Scientist: The target is heme oxygenase, the enzyme that breaks down heme. What is the site like?

Colleague: It spans helices and neighboring loops, mixing hydrophobic side chains with polar and charged ones. All structures and binding outcomes here are computational estimates, and none has been measured.

Scientist: The target sequence is: MSLKELTWKYHKNAERQAFVEELLSGISEARYATYLFNLHLTYDVLETLAMSVGLLDAIPELCRASRIYQDYQELWQANDRQPVSLKCVWNYTDYLQSIQHDRDGLMAHIYVRHMGDLSGGQLIASRVPGKGLMYQFDRPIPELKAYIRDQLHDGMADEAKLCFKYSTRLFQEMSELSR

The starting design, a 77-residue minibinder, is: DKEVIRAKRRFDKALAEYLKANGAYVKFLKSGDGDKKKRRRLEKAAEKTAAELKKQAKLYADKLFARIKRMKELGLI

Co-folded model of the target and the binder:
Amino acid sequence: MSLKELTWKYHKNAERQAFVEELLSGISEARYATYLFNLHLTYDVLETLAMSVGLLDAIPELCRASRIYQDYQELWQANDRQPVSLKCVWNYTDYLQSIQHDRDGLMAHIYVRHMGDLSGGQLIASRVPGKGLMYQFDRPIPELKAYIRDQLHDGMADEAKLCFKYSTRLFQEMSELSR
Amino acid sequence: DKEVIRAKRRFDKALAEYLKANGAYVKFLKSGDGDKKKRRRLEKAAEKTAAELKKQAKLYADKLFARIKRMKELGLI
């Protein structure tokens, strides 16, 4: 079975979260910026670790951390205080540290996050406030998807499921924040 | 925070240097040029910059983890 098939239920569980509906139906600038602020740390850590083990270095156009931060800055300009930091993000960075030398493990997280951005990002970009730089790529999307696919094997399924669980928790914590 | 910013700058520079060197090497390979001396020089530059990139990425990651740990210890997260 393909990695996509092996992880399908975990993918669908993440997509069903109330926060995903909020993104698609019109999230406020403040809430989207809060989400991006927290998401930025997850991508910055993941992408930095990936490069330290020889992933992503040949294809930096896949990296999102800088674009996420720019989108955050666009929307949070008038605020004196940074957004709240979510507990699940700190737990995730602790987890990534524990696998920081595991090339296959890190690749499973890139699959979940970056393939998701490449595949579903255009719909999200059409619905969220701001420029949506996070979903704009400087290379053809099929080329970026091919890079990811060429690195996958179904032994990554358990790690990909775990990444989806961390994404689900982030969406849940966003929904738990007062508005 | 100053240490994280400096490490990030060094990492970004290392990435730029690698992309330049590796880009030149890949372009040479695609050209079909048979100059073995030039090929070896470009290959060596790509290898050296790749090693530096991996080093600077690890150093930046270490600074990020140290900052995260300090924030937890101070009760900020």

Each candidate is compared with the running best, initially this design. How does F65Y fare?

Colleague: Phe65, on the binder's second helix, rests against the target's Val45, Leu49 and Gln97. Tyrosine is predicted to impair binding severely. No reliable pose emerges; perhaps the added hydroxyl is hard to accommodate against this largely nonpolar patch.

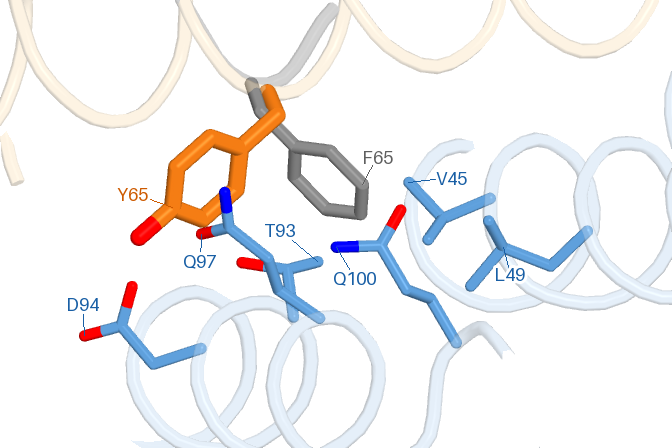
F65Y is overlaid on the earlier pose, with the old side chain gray, the new one orange, and target residues including Val45, Leu49 and Gln97 blue. Each close-up shows one of several predicted models, with close polar atoms joined by dashes; some don't hold up in repeat predictions, and the text doesn't count them.

Scientist: What about F65H?

Colleague: It replaces the same ring on the same patch, and predicted affinity falls sharply. The binder's placement becomes uncertain. Histidine is smaller and more polar, so it probably covers the hydrophobic surface poorly.

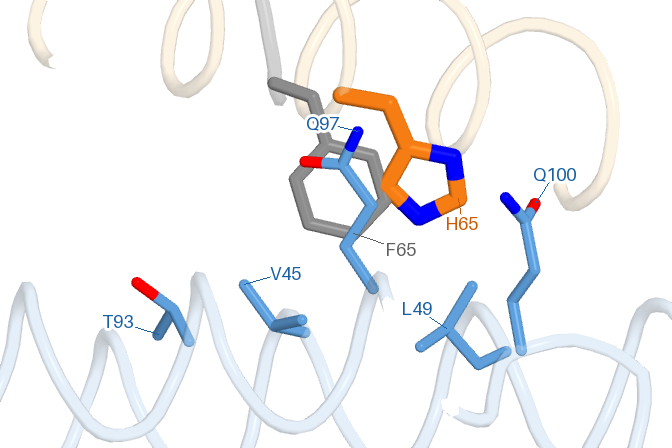
F65H is shown with target residues Val45, Leu49 and Gln97.

Scientist: What does A57F do?

Colleague: Ala57, on the binder's second helix, touches the target's Met51 and Ser52. Predicted affinity is about the same with phenylalanine, so alanine stays. The ring meets the target's Glu47, Thr48 and Met51 in a shifted pose. Binder Asp12 gains a hydrogen bond to target Ser66, and binder Leu19 reaches target Glu61 and Asp138. However, binder Phe11 and Leu15 leave target Met51, and binder Tyr18 leaves target Asp57. The gains and losses may cancel.

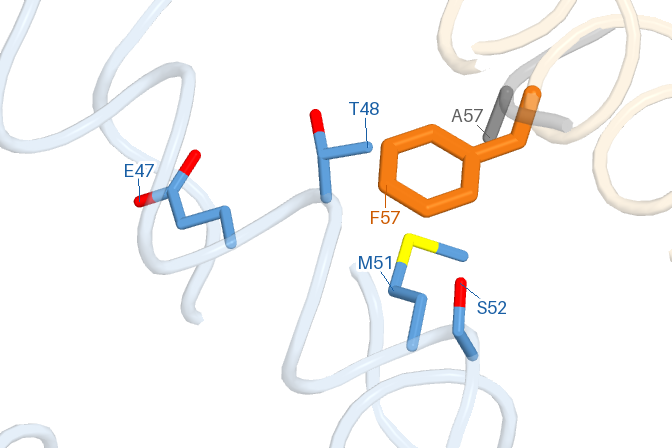
A57F is shown near target Glu47, Thr48, Met51 and Ser52, with the old binder overlaid on the new pose.

Scientist: And K54V?

Colleague: Lys54, also on the second helix, lies against the target's Ser52. Valine is predicted to impair binding, and it gives no dependable pose. A short, branched side chain may lack the reach, and losing a positive charge may matter near the target's Asp57.

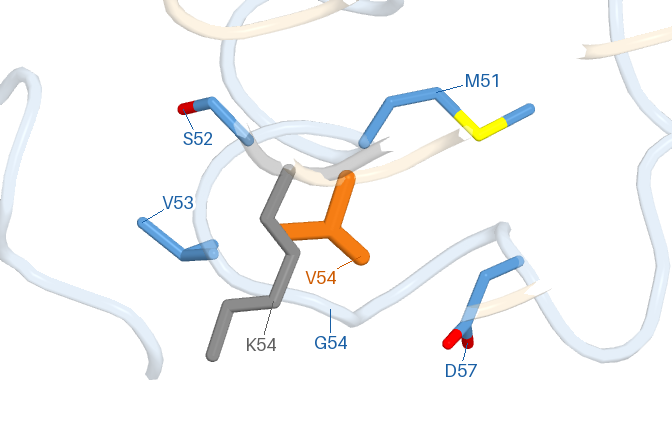
K54V appears beside target Ser52, Gly54 and Asp57.

Scientist: How does F65S compare?

Colleague: This removes the ring that covers the target's Val45, Leu49 and Gln97. Predicted affinity falls. Serine hydrogen-bonds to target Gln100, and the binder shifts: its Leu19 and Asn22 meet target Glu61, and its Leu53 replaces Leu19 on target Pro60, while its Leu15 and Tyr18 leave target Met51 and Asp57. The new contacts apparently cannot repay the lost hydrophobic packing.

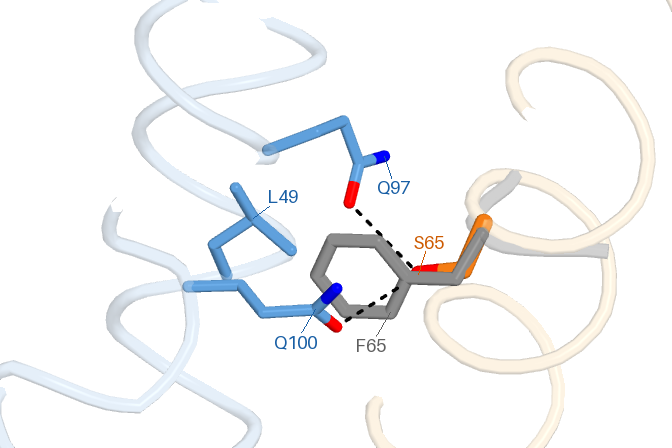
F65S is shown with target Leu49, Gln97 and Gln100, with the old binder superimposed on the new pose.

Scientist: What happens with A61F?

Colleague: Ala61, on the binder's second helix, only grazes the target's Thr48 and Leu49. The substitution is predicted to impair binding greatly. There is no trustworthy pose to inspect, but the gap may be too narrow for a ring. Light contact need not mean spare room.

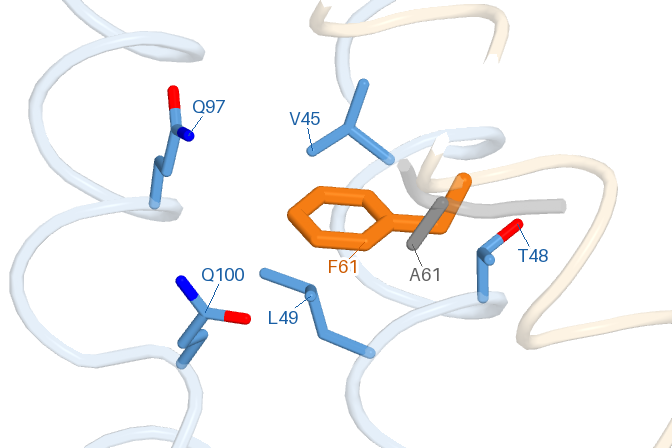
A61F is drawn among target Val45, Thr48 and Leu49.

Scientist: And K8S, on the first helix?

Colleague: The binder's Lys8 has only marginal contact with the target's Asp44. With serine, predicted affinity falls steeply and the pose is unresolved. That slight contact does not explain so large an effect, though longer-range attraction between the charges could contribute.

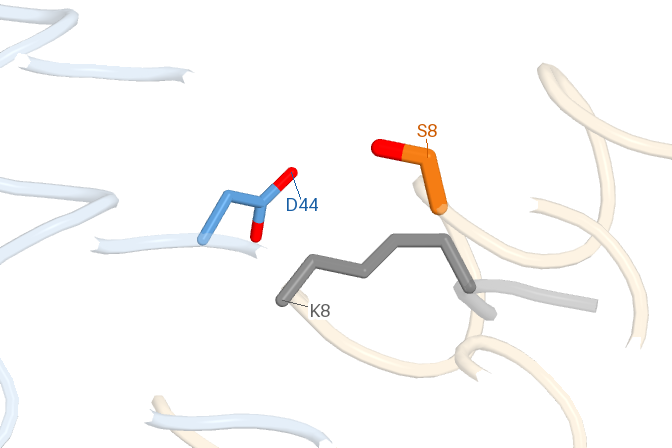
K8S is shown opposite target Asp44.

Scientist: What does F11Y do?

Colleague: Phe11, on the binder's first helix, leans on the target's Met51. Tyrosine is predicted to impair binding. The complex cannot be modelled with confidence; possibly the rigid ring holds its hydroxyl where it finds no good partner.

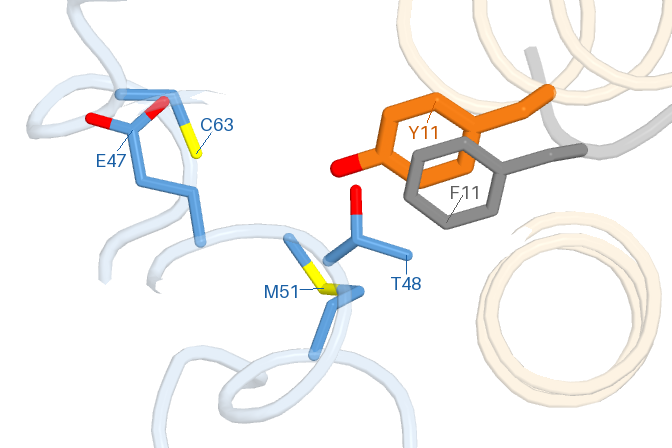
F11Y appears with target Glu47, Thr48, Met51 and Cys63.

Scientist: How about K72L?

Colleague: Lys72, late in the binder's second helix, forms a salt bridge with the target's Asp94. Predicted affinity falls a long way, leaving no convincing pose. Leucine cannot pair with a carboxylate, which is the likely cost.

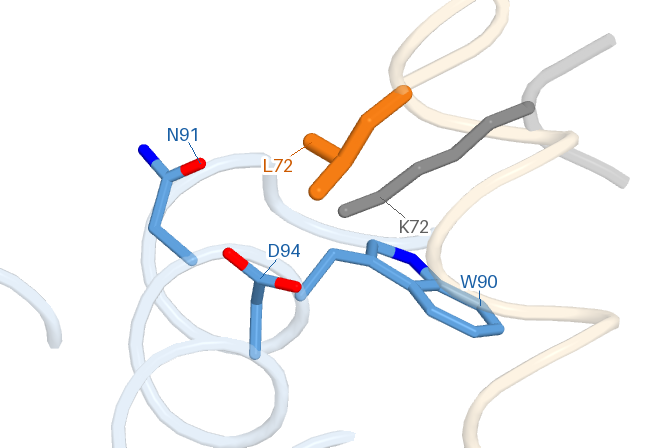
K72L is shown near target Trp90, Asn91 and Asp94.

Scientist: And F11R?

Colleague: This again replaces the ring resting on the target's Met51. It is predicted to improve binding greatly, and this candidate becomes the running best. Arg11 keeps the Met51 contact while adding a salt bridge to target Asp44 and a hydrogen bond to target Thr48. Elsewhere, binder Leu19 gains target Glu61 and binder Lys30 pairs with target Glu143, while binder Ile68 loses target Thr93. Arginine probably suits this mixed surface because its hydrocarbon stem can pack while its charged tip reaches polar partners.

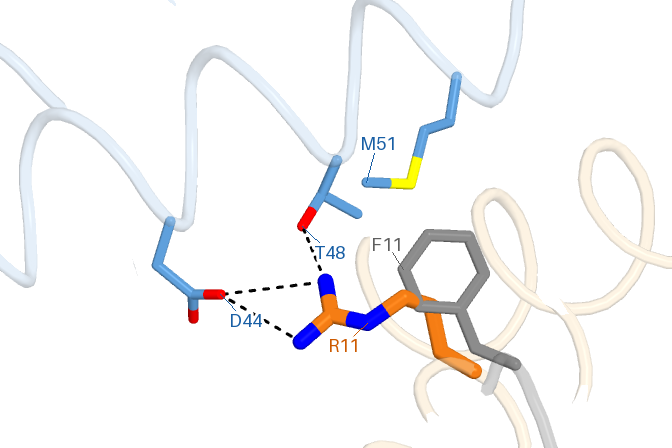
F11R is drawn with target Asp44, Thr48 and Met51.

Scientist: With Arg11 carried forward, what does K72Q do?

Colleague: The binder's Lys72 still pairs with the target's Asp94. Glutamine is predicted to impair binding severely, and no clear pose results. Since polar glutamine and nonpolar leucine both fare badly, the positive charge seems to be what counts.

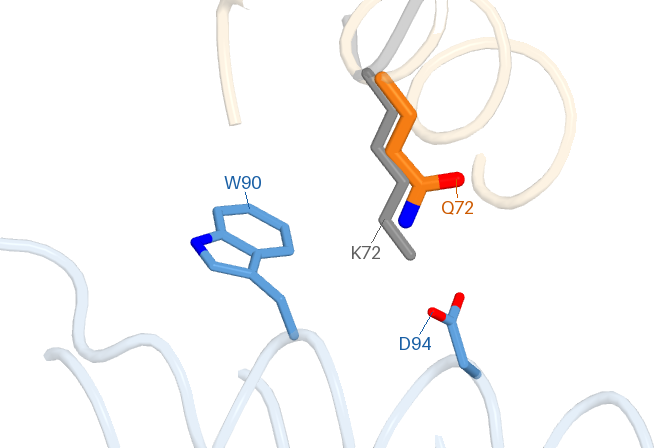
K72Q is overlaid on the earlier pose beside target Trp90 and Asp94.

Scientist: What about F65L?

Colleague: Leucine replaces the aromatic ring against the target's Val45, Leu49 and Gln97. Predicted affinity falls sharply, with no reliable placement of the binder. Hydrophobicity alone appears insufficient, perhaps because branched leucine cannot reproduce a broad, flat face.

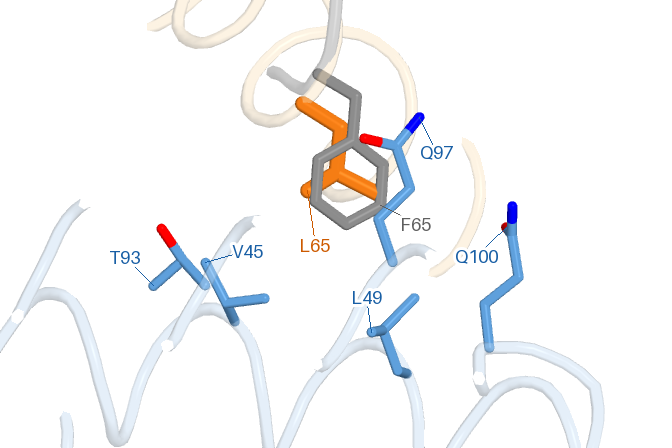
F65L appears with target Val45, Leu49 and Gln97.

Scientist: How does K54R fare?

Colleague: The binder's Lys54 touches the target's Ser52. With arginine, predicted affinity is essentially unchanged, so the running best keeps lysine. Arg54 retains that contact, reaches target Gly54 and forms a salt bridge with target Asp57. An exposed salt bridge may gain little over contact with water. Taken with valine, this suggests that either long, positive side chain serves.

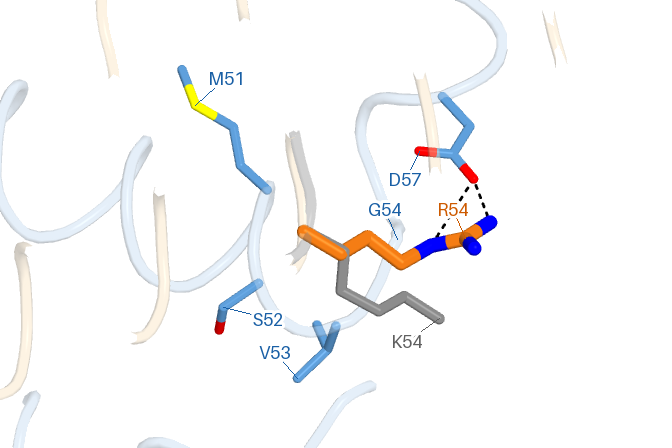
K54R is shown beside target Ser52, Gly54 and Asp57.

Scientist: And F65M?

Colleague: Here a flexible chain replaces the ring on the target's Val45, Leu49 and Gln97. This is predicted to impair binding heavily, and the pose is uncertain. With tyrosine, histidine, serine and leucine also ranking lower, the patch seems to favor phenylalanine's particular combination of size, flatness and nonpolar character.

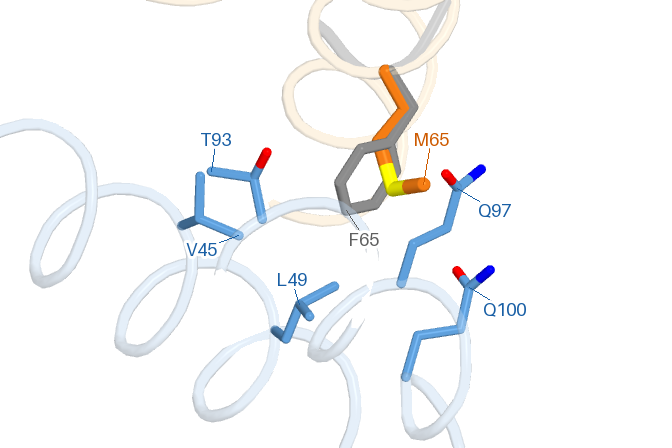
F65M is laid onto the earlier pose near target Val45, Leu49 and Gln97.

Scientist: What does L64I change?

Colleague: Leu64, on the binder's second helix, just brushes the target's Asp44 and Val45. Predicted affinity holds about level, and leucine stays. Isoleucine settles against Val45, but exchanging such similar side chains probably buries little extra surface.

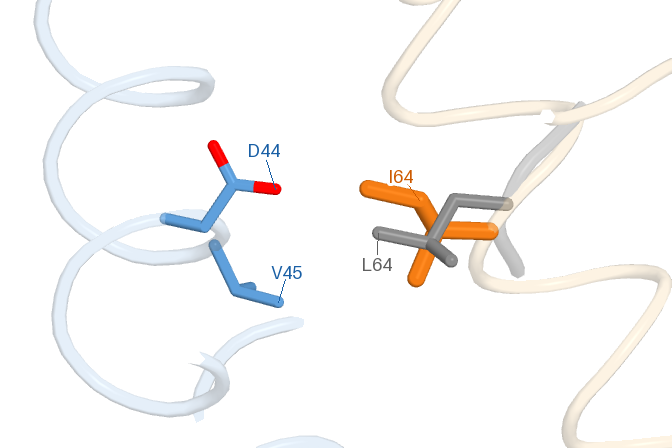
L64I is drawn with target Asp44 and Val45.

Scientist: What happens with R11E?

Colleague: The binder's Arg11 pairs with the target's Asp44, hydrogen-bonds to Thr48 and lies against Met51. With glutamate, predicted affinity falls drastically. No dependable pose remains, probably because reversing the charge turns attraction to Asp44 into repulsion.

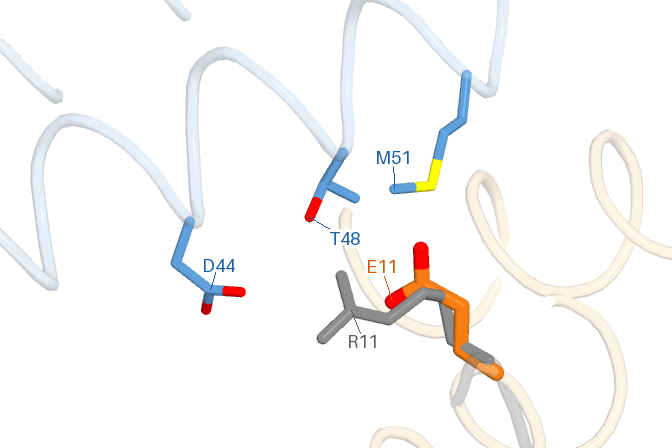
R11E is overlaid on the earlier pose with target Asp44, Thr48 and Met51.

Scientist: And Y18H?

Colleague: In the running best, Tyr18 on the first helix hydrogen-bonds to the backbone of the target's Asp57 and rests against both that residue and Pro60. Predicted affinity rises greatly with histidine, making this candidate the running best. His18 keeps the backbone bond and the Pro60 contact but gives up the packing against Asp57. Binder Leu15 now reaches target Cys63, binder Asn22 hydrogen-bonds to the backbone of target Ala58, and binder Val26 meets target Arg139. The smaller ring may let the first helix sit more snugly along these loops.

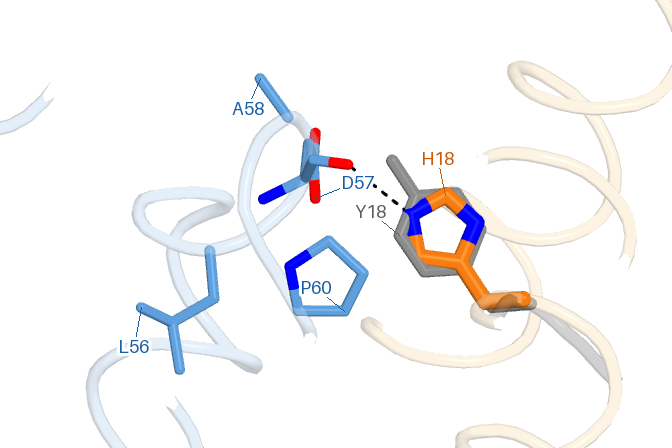
Y18H is shown with target Leu56, Asp57, Ala58 and Pro60.

Scientist: Which candidate ranks best overall?

Colleague: The one carrying F11R and Y18H. Its predicted affinity is far above the starting design's, and its interface is modelled with confidence. Its sequence is: DKEVIRAKRRRDKALAEHLKANGAYVKFLKSGDGDKKKRRRLEKAAEKTAAELKKQAKLYADKLFARIKRMKELGLI

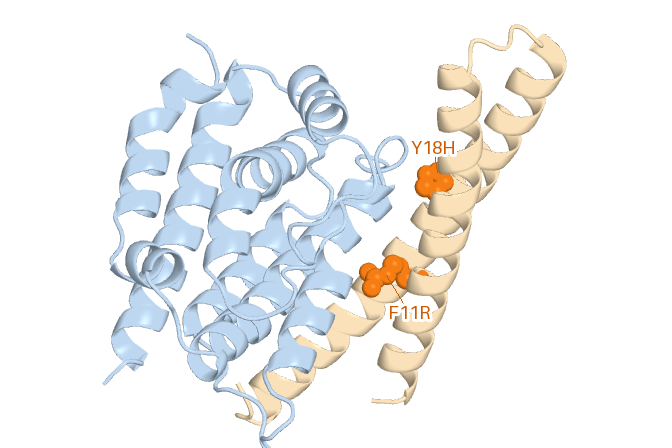
The whole final complex shows the target in pale blue and the binder in pale orange, with the F11R and Y18H side chains as orange spheres.

Scientist: So what does this target want from a binder?

Colleague: On the binder's first helix, the predictions favor arginine at position 11, spanning the target's Asp44, Thr48 and Met51, and histidine at 18, against the loop holding target Asp57 and Pro60. On the second helix, they favor phenylalanine at 65 over target Val45 and Leu49, and a positive lysine at 72 opposite target Asp94. They also favor keeping lysine at 8, lysine or arginine at 54, and a small alanine at 61.

In the modelled complex, binder Tyr60 also hydrogen-bonds to target Asp44, binder Leu15 and Leu53 cover target Met51, and binder Ile68 and Ile77 rest on target Trp90, though no candidate tests those positions.

The predictions argue against an acidic residue or tyrosine at 11, a bulky ring at 61, replacing Phe65 even with a close relative, and removing the positive charge at 8, 54 or 72. Extra contacts at 54, 57 or 64 leave predicted affinity about where it is, so matching the target's charge and shape appears to matter more than simply touching more of it.